Side-chain swaps in a minibinder against mouse adenosine deaminase-like protein 3

The target was the probable inactive tRNA-specific adenosine deaminase-like protein 3 of Mus musculus.

Target sequence: MEPTSGFAEQPGPVKAESEEQEPAQWQALPVLSEQQSGAVELILAYAAPVLDKRQTSRLLREVSAVYPLPAQPHLKRVRPSRSAGGAQSSDLLLCLAGPSAGPRSLAELLPRPAVDPRGLGTPFLVPVPARPPLTRSQFEEARAHWPTSFHEDKQVTSALAGQLFSTQERAAMQTHMERAVCAAQRAAAQGLRAVGAVVVDPASDRVLATGHDCSSVASPLLHAVMVCIDLVAQGQGRGSCDLRSHPACSFTQATATQGARAGSVRKLDEDSLPYVCTGYDLYVTREPCVMCAMALVHARIQRVFYGAPSPDGALGTLFRVHARPDLNHRFQVFRGILEDQCRQLDPDP

Starting binder sequence: MDFIEVHRKFKKYLRPVEIYAVSGLISEIEIVLETLIKEKKSDEKVEKYLEKKEKKIKGVKNKKVREYLLEQLRKYRKIAFEKRR

Here is the predicted structure of the unmutated complex.
């Protein structure tokens, strides 16, 4: 038993050639949806000045009952305004403008007797945020147009602040991406594109697959991601890629005991082949293309971590496939893991 | 998404990685064409993408798969240009 193999803080000369080549600092940056990262979208609405302050509460109740705005819960109904003459006044949000937005009277907008228009002035069009702000930057932009509520998403906030992953989690992420970088370097030594990937089961911290790009004239679709999906399937007894000429590509046999299988066996067995990556993490040195991103959707990947962006990339650069609302599976994506090292790999020798 | 359909159609003929590649490529064609049309890219850019994909698909060795992918490419091309009118 090696009781203290010297890890217990060595203040002396053991300082440390082993520390000397630390990887360049990197951040795991979330790749958010277009809605989470885009500019504030505006739509037109009708508002009217409240000319009689005593009517405000009634008007708010009556207008909200007729126009509840269920798709815009973030819009506050009352905006302070400067009236002529310097008196404090308010604008009341009435309803959204339709496709033929134009001047409208209160009688055209407010049904009688449901809404008594006493106390309102002439309606006007105003741009308002179409959707709830999801970031503080969006909130500040949105509130410049119309008073808007902001419900902070703590996960998004923590991810943007670089606080989502612990020191131990970051160390594991670095280890996995270093393995992917190593696979990419071996591919380069064989004259192949320098793209590497690793699939990990985060529940057991096991590496399930290590692979690299194997594409050629004879096999043009064997990108690193596709190879890794097949290697994961091979660990489950059902992949098919011939690995004999690519010794850097490897897989680990899946554990035979699966307690979670009992609760969902019939559903998973009906779709067993399509969902080989359920619950797994992918580490890849270069941002996946659209074909590979969709294969990850189909395989039900849980999270993707990539190092360097690709000009044709589908997980942040040209598309955000992982966050498309019209797909039946979404997953989390983080970029920048060992980014400088991954950028040094040349995928197009 | 046509992944379950592709799996059902080809599970007796293709290896799993090939099924993922076929369904991924079909999904790519749909997504990219939809985006190019929505962004009002020129007919030349749309045709250049289609030509690039056709060349890649013609390199697919399995004849049944190659013909299926070409059929899907023609289908999505037709849909894309109908939406421009």
């Amino acid at each position: 038993m090696e009781p203290t193999s010297g890890f217990a803080e060595q203040p002396g000369p053991v300082k440390a050639e082993s520390e000397e080549q630390e990887p360049a600092q990197w951040q795991a940056l979330p790749v958010l949806s277009e809605q989470q990262s885009g500019a504030v979208e505006l739509i037109l609405a009708y508002a009217a000045p409240v000319l009689d302050k005593r009517q405000t509460s009634r008007l708010l109740r009556e207008v909200s009952a007729v126009y509840p705005l269920p798709a815009q819960p973030h819009l506050k109904r009352v905006r302070p305004s400067r009236s002529a003459g310097g008196a404090q006044s308010s604008d009341l949000l009435l309803c959204l403008a339709g496709p033929s937005a134009g001047p409208r009277s209160l009688a055209e907008l407010l049904p009688r007797p449901a809404v008594d228009p006493r106390g309102l002035g002439t309606p006007f069009l105003v741009p308002v945020p179409a959707r709830p702000p999801l970031t503080r930057s969006q909130f500040e932009e949105a509130r410049a147009h119309w008073p808007t509520s902001f419900h902070e998403d703590k996960q998004v906030t923590s991810a943007l602040a670089g606080q989502l992953f612990s020191t131990q989690e970051r160390a594991a992420m670095q280890t996995h991406m270093e393995r992917a970088v190593c696979a990419a370097q071996r591919a380069a030594a064989q004259g192949l594109r320098a793209v590497g990937a690793v699939v990990v089961d985060p529940a057991s911290d096991r590496v399930l697959a290590t692979g690299h790009d194997c594409s050629s004239v004879a096999s043009p679709l064997l990108h690193a991601v596709m190879v890794c999906i097949d290697l994961v399937a091979q660990g489950q007894g059902r992949g098919s890629c011939d690995l004999r000429s690519h010794p850097a590509c490897s897989f680990t046999q899946a554990t035979a005991t699966q307690g979670a299988r009992a609760g969902s066996v019939r559903k998973l067995d009906e779709d067993s082949l399509p969902y080989v990556c359920t619950g797994y993490d992918l580490y890849v040195t270069r941002e996946p293309c659209v074909m590979c991103a969709m294969a990850l959707v189909h395989a039900r990947i849980q999270r993707v971590f990539y190092g360097a962006p690709s000009p044709d990339g589908a997980l942040g650069t040209l598309f955000r496939v992982h966050a498309r609302p019209d797909l039946n599976h979404r997953f989390q994506v983080f970029r920048g893991i060992l980014e400088d090292q991954c950028r040094q790999l040349d995928p197009d020798p | 998404m046509d992944f379950i359909e592709v799996h059902r159609k080809f599970k007796k003929y293709l290896r799993p990685v090939e099924i993922y590649a076929v369904s991924g490529l079909i999904s790519e064609i749909e997504i990219v064409l939809e985006t190019l049309i929505k962004e009002k890219k020129s007919d030349e850019k749309v045709e250049k993408y289609l030509e690039k994909k056709e060349k890649k698909i013609k390199g697919v060795k399995n004849k049944k798969v190659r013909e299926y992918l070409l059929e899907q490419l023609r289908k999505y091309r037709k849909i894309a240009f109908e939406k421009r009118r």

All structures here were computed rather than measured, so every effect on binding is a prediction.

The first step swapped binder proline 16 to isoleucine and tyrosine 20 to glutamine, and gave a large predicted loss. On the binder's second helix, Tyr20 had rested against target Ile229, Val276, Ala295, His298 and Ala299 and hydrogen-bonded to the backbone of Pro274. (Throughout, residues numbered above 200 are the target's and the rest are the binder's.) Gln20 only grazed this largely nonpolar site, and the contacts of Ile16 with Arg238 and Pro274 apparently did not compensate. The starting design remained the reference, meaning the best design so far, on which each step was built and against which it was judged.

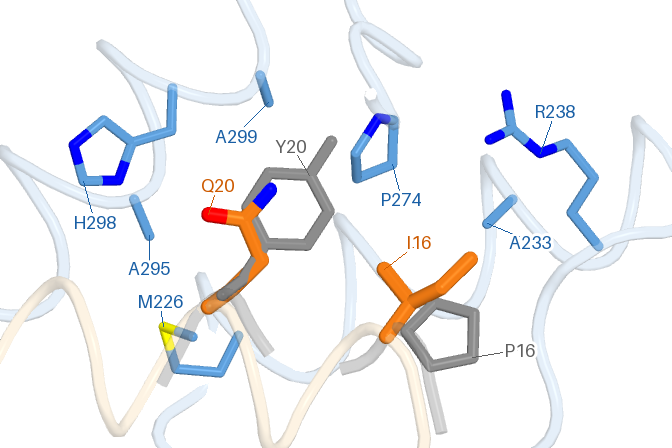
Tyrosine 20 to glutamine and proline 16 to isoleucine near target Arg238, Pro274 and His298, with old side chains gray, new ones orange and target residues blue. The close-ups each come from a single predicted structure, whose polar contacts are dashed; a bond that most other predictions lack is treated as absent in the text.

Swapping arginine 15 to glutamine and valine 32 to phenylalanine sent computed binding sharply down. Loop residue 15 still hydrogen-bonded to target Ser240, though no longer to its backbone, and residue 32 still met Phe319. Elsewhere, binder Ile31 lost Met294 and Lys56 lost Leu221. The bulkier Phe32 may have disturbed the fit, but the local contacts did not explain so large a drop.

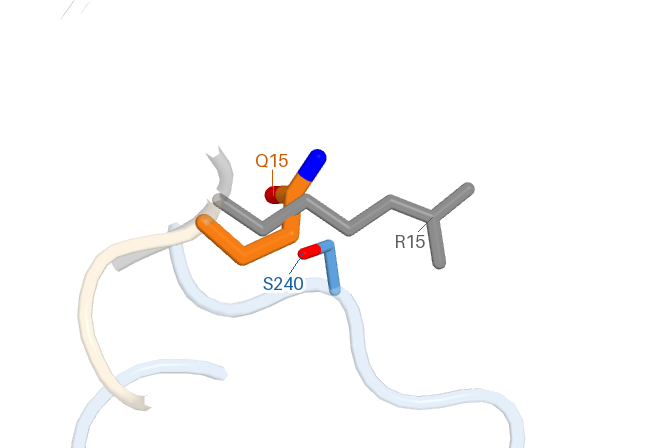
Arginine 15 to glutamine beside target Ser240.

Serine 27 to asparagine, together with glutamate 28 to lysine, was expected to reduce affinity greatly. In the reference, these neighbors on the second helix touched target Met294 and Val290, respectively. The variant could not be placed reliably on the target, so its contacts were unknown. The charge reversal at position 28 was a plausible cause, but could not be separated from the other swap.

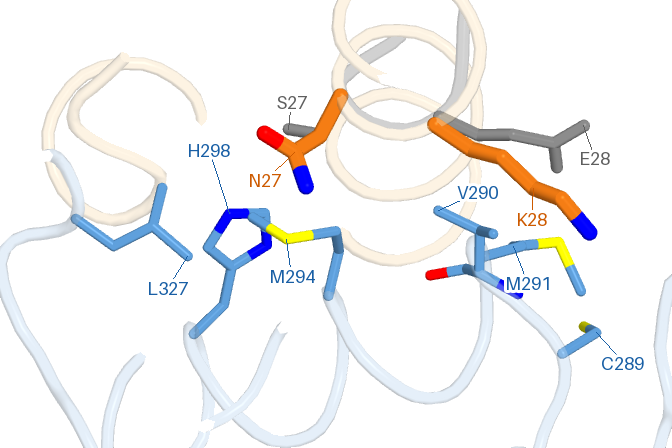
Serine 27 to asparagine and glutamate 28 to lysine, overlaid on the reference pose near target Val290, Met291 and Met294.

The next step changed arginine 15 to glycine and glycine 24 to alanine, and the predicted effect was negative. Ala24 settled against target Met291, Met294 and Ala295, which glycine had only skimmed, and binder Lys11 gained a salt bridge with Asp271. Gly15, however, gave up the hydrogen bond and most of the contact with Ser240. That loss, or the added flexibility of glycine in a loop, may have outweighed the new contacts.

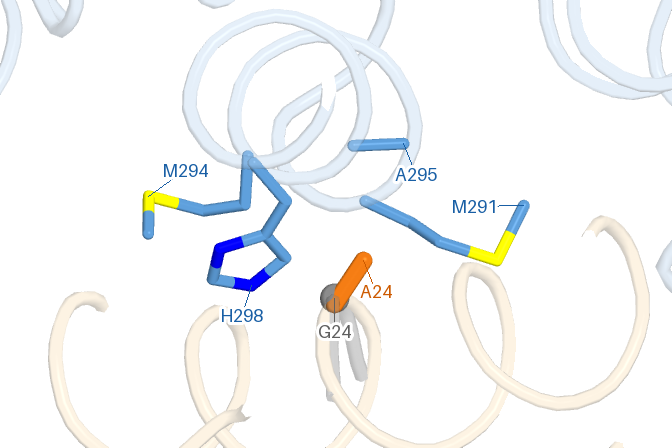
Glycine 24 to alanine among target Met291, Met294, Ala295 and His298.

Swapping serine 27 to phenylalanine and isoleucine 31 to leucine gave a predicted gain. Ser27 had reached only target Met294, whereas Phe27 covered Val290 as well. One helical turn along, Leu31 kept the contact with Phe319 and exchanged Met294 and Arg324 for Val290. Together they probably buried this hydrophobic patch more fully, though neither could be credited alone. Both swaps were carried into the new reference.

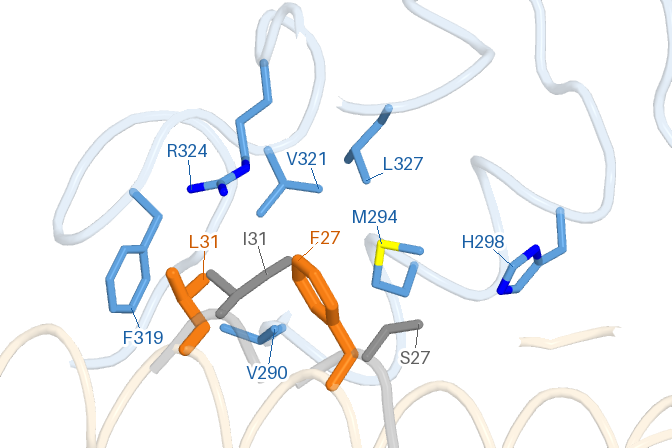
Serine 27 to phenylalanine and isoleucine 31 to leucine near target Val290, Met294, Phe319 and Arg324.

With valine 17 changed to tyrosine and phenylalanine 27 to valine, predicted binding was greatly reduced. Near the start of the second helix, Tyr17 kept target Asp230 but traded Met226 for Leu222 and Cys241. Val27 still touched Val290 and Met294, while binder Leu31 lost Val290. Valine offers less surface than phenylalanine and suits a helix less well, which may have mattered, as may the extra bulk at position 17.

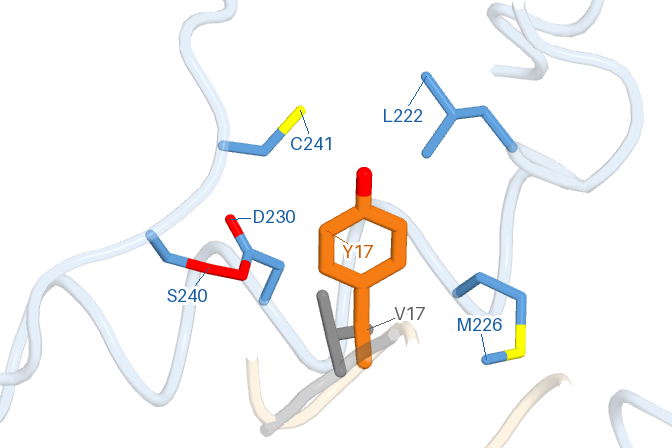
Valine 17 to tyrosine near target Leu222, Met226, Asp230 and Cys241.

Lysine 11 to serine and tyrosine 20 to histidine brought computed binding down. Lys11, on the first helix, had only brushed target Glu270, so little contact was at stake there. His20 retained Ala295 and His298 but lost Ile229, Ala299 and the hydrogen bond to the Pro274 backbone. The shorter, more polar ring was the likelier cause, as it seemed unable to span the site that tyrosine filled.

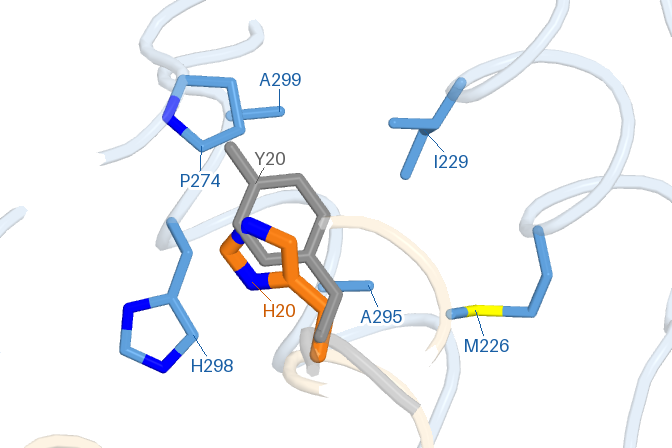
Tyrosine 20 to histidine among target Ile229, Pro274, Ala295, His298 and Ala299.

Changing phenylalanine 3 to valine and alanine 21 to glutamate had a strongly negative predicted effect. On the first helix, Val3 kept target His298 but no longer reached Leu273. On the second, Glu21 pressed against Leu221 and Met226, which alanine had scarcely met, and binder Lys56 lost Pro220 and Leu221. A carboxylate is costly to remove from water, and these nonpolar neighbors probably offered little in return.

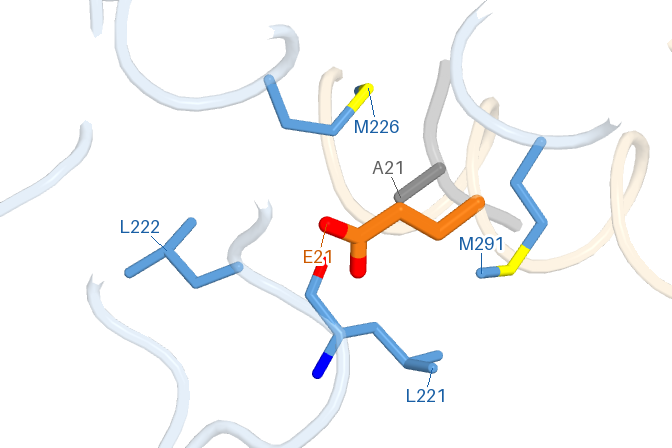
Alanine 21 to glutamate near target Leu221, Leu222, Met226 and Met291.

Valine 17 to isoleucine, paired with leucine 31 to isoleucine, produced a predicted loss. Ile17 kept target Met226, left Asp230 and added Ile229, Cys241 and Leu273, while Ile31 met Val290 and Phe319 just as leucine had. However, binder Thr35 lost Phe319, and Lys56 lost Pro220 and Leu221. Small changes of shape may have bought local contacts at the expense of the wider fit.

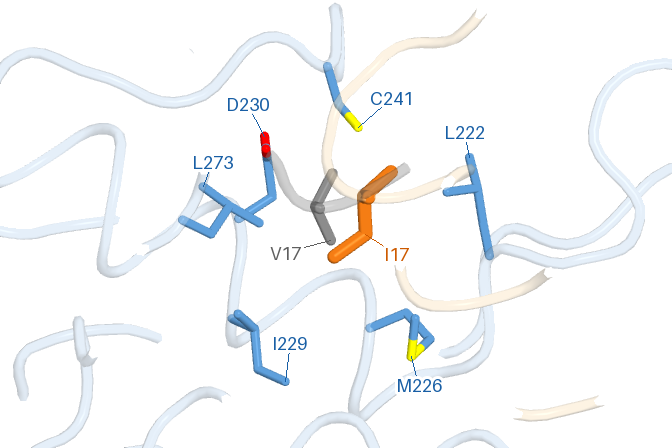
Valine 17 to isoleucine near target Met226, Ile229, Asp230, Cys241 and Leu273.

The swaps of leucine 31 to lysine and lysine 61 to glycine were expected to reduce affinity substantially. Lys31 still lay against target Phe319, but it lost Val290 and brought a positive charge close to Arg324. In a binder loop, Gly61 gave up the contact with Ala218. Charge repulsion and poorer cover of the hydrophobic patch were both likely contributors.

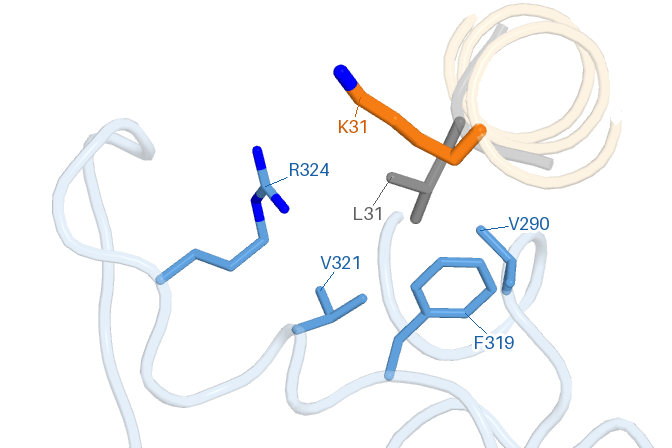
Leucine 31 to lysine near target Val290, Phe319, Val321 and Arg324.

After swaps of leucine 25 to isoleucine and phenylalanine 27 to alanine, computed binding went far down. Leu25, on the second helix, had contacted target Leu221 and Met291, whereas Ile25 only grazed Leu221. Ala27 kept Met294, but both it and binder Leu31 lost Val290. A salt bridge formed between binder Glu34 and Arg324, yet apparently could not replace the missing nonpolar contact.

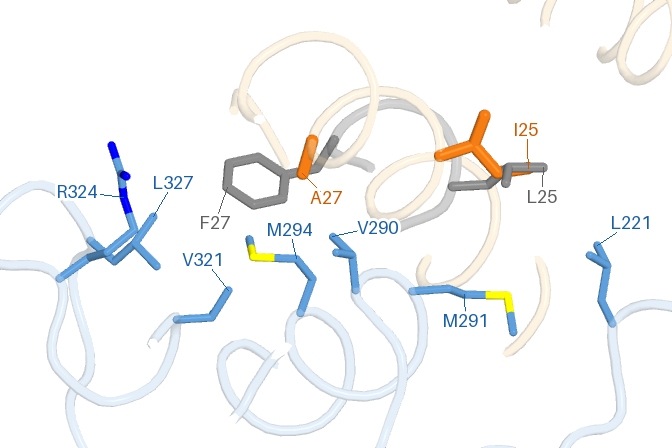
Leucine 25 to isoleucine and phenylalanine 27 to alanine near target Leu221, Val290, Met291 and Met294.

With phenylalanine 3 changed to leucine and threonine 35 to tryptophan, predicted binding was improved. Leu3 preserved the contacts with target Leu273 and His298, while binder Pro16 and Ile19 gained Leu273 and His7 gained Ser272. Far along the second helix, Trp35 reached Leu318 in addition to Phe319. The broad indole ring may have buried more of that nonpolar loop, and leucine may have allowed a closer fit around Leu273. Their shares could not be separated, and both entered the reference.

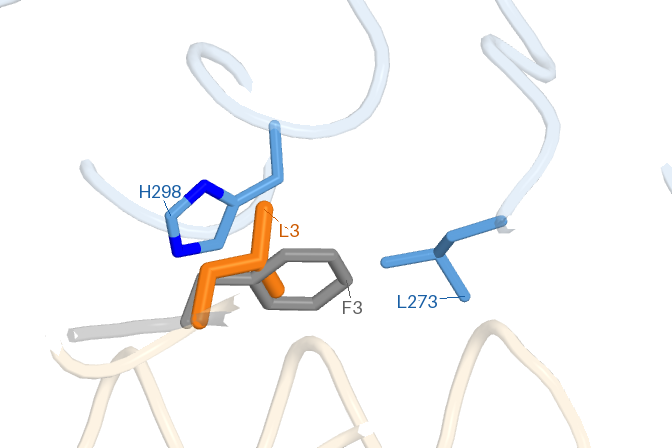
Phenylalanine 3 to leucine beside target Leu273 and His298.

Methionine 1 to tyrosine and glutamate 28 to tyrosine led to a large predicted loss. At the binder's amino terminus, Tyr1 met target Met294 as methionine had. Tyr28 kept Val290 and added Phe319, but lacked glutamate's hydrogen bond to the Met291 backbone. The binder also shifted on the target, and its Pro16 left Leu273 and Pro274. This suggested that Glu28 helped to position the helix.

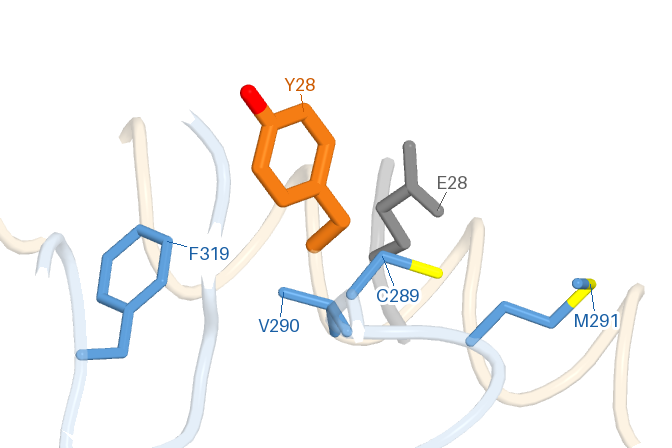
Glutamate 28 to tyrosine near target Cys289, Val290, Met291 and Phe319.

For leucine 3 to glutamine with glutamate 28 to isoleucine, the predicted effect was strongly negative. Gln3 kept target His298 but exchanged Leu273 for Val297. Ile28 touched Val290, though its side chain could not hydrogen-bond to Met291. The binder again moved, separating its Val17 from Ile229 and Asp230 and placing its Glu30 near the similarly charged Asp326. This fitted an anchoring role for Glu28, although the polar residue at position 3 may also have hurt.

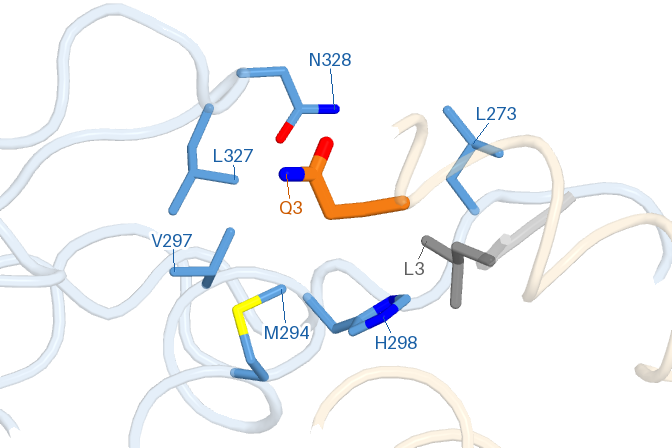
Leucine 3 to glutamine near target Leu273, Val297 and His298.

Swapping histidine 7 to asparagine and alanine 21 to lysine left predicted binding essentially unchanged. On the first helix, Asn7 kept target Leu273 but lost Ser272 and a hydrogen bond to the Asp271 backbone. Lys21 lay along Leu221 and Met226, and binder Tyr20 gained a hydrogen bond to the Val276 backbone. Lysine's long hydrocarbon stem can cover nonpolar groups while its charge stays in water, so gains and losses may have cancelled. Neither swap was kept.

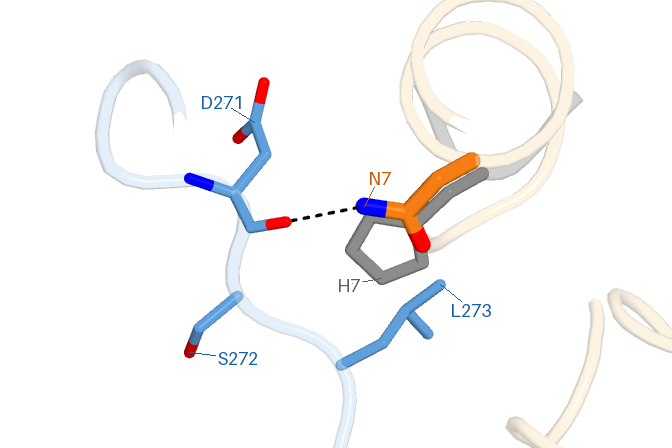
Histidine 7 to asparagine beside target Asp271, Ser272 and Leu273.

Alanine 21 to glutamate, this time with valine 60 to serine, drove computed binding steeply down. Glu21 contacted target Leu221, and loop residue 60 lost its faint contact with Pro220 and Leu221. Binder Lys56 also left those residues, and Glu28 lost its hydrogen bond to Met291. Glutamate at position 21 had now accompanied large predicted losses with different partners, whereas lysine seemed tolerated, which pointed to the carboxylate more than to size.

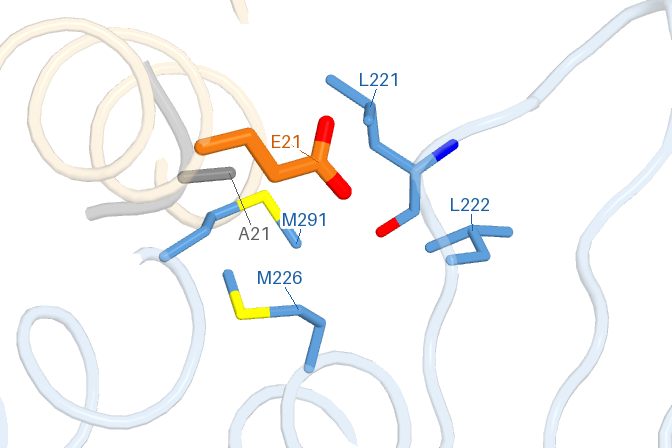
Alanine 21 to glutamate among target Leu221, Leu222, Met226 and Met291.

Tyrosine 20 to tryptophan and glycine 59 to isoleucine were expected to reduce affinity. Trp20 kept tyrosine's neighbors but not its hydrogen bond to the target's Pro274 backbone, and binder Leu3 and His7 both lost Leu273. On the third helix, Ile59 made only glancing contact, as glycine had. The larger ring may have crowded the first helix away from the target while sacrificing a useful polar contact.

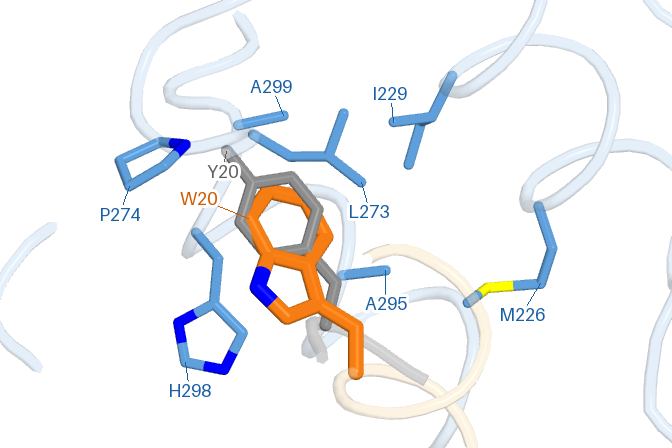
Tyrosine 20 to tryptophan among target Ile229, Leu273, Pro274, Ala295 and His298.

The best design overall was the reference established in the twelfth step. It carried phenylalanine 3 to leucine, serine 27 to phenylalanine, isoleucine 31 to leucine and threonine 35 to tryptophan. Its predicted binding was improved over the start, and its interface was modeled with confidence.

Final binder sequence: MDLIEVHRKFKKYLRPVEIYAVSGLIFEIELVLEWLIKEKKSDEKVEKYLEKKEKKIKGVKNKKVREYLLEQLRKYRKIAFEKRR

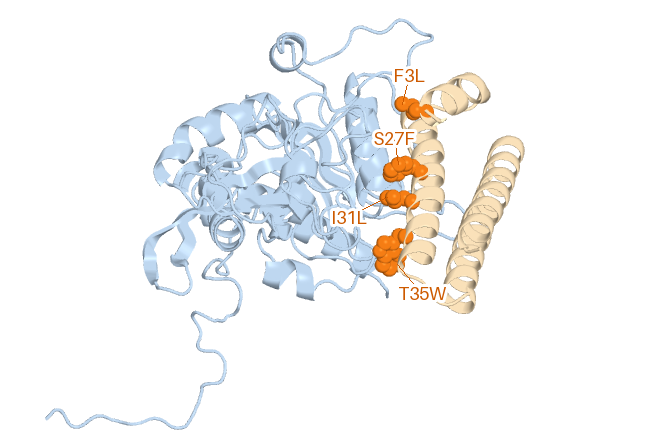
The whole final complex, with the target pale blue, the binder pale orange and side chains that differ from the start as orange spheres.

Taken together, the predictions favored a binder whose second helix laid large hydrophobic side chains across the target's nonpolar surface. In the final model, Phe27 contacted Val290, Met294, Val321, Arg324 and Leu327, Leu31 bridged Val290 and Phe319, and Trp35 covered Leu318 and Phe319. Aliphatic residues supported them, with Leu3 against Leu273 and His298, Val17 against Ile229, Leu25 against Met291 and Val32 against Phe319. The predictions also favored side chains that combined close fit with a hydrogen bond to the target backbone, namely Tyr20 with Pro274 and Glu28 with Met291. Toward the edges, they favored keeping Arg15 beside Ser240 and Lys56 against Pro220 and Leu221.

The predictions disfavored glutamine, histidine or tryptophan at binder position 20, glutamate at 21, small side chains at 27, replacement of Glu28, and a positive charge at 31 near target Arg324. Extra bulk at 17 or 32 also accompanied predicted losses. Because the swaps came in pairs, each preference remained an inference. In general, the models favored added hydrophobic cover where it left the backbone hydrogen bonds and the surrounding fit largely intact.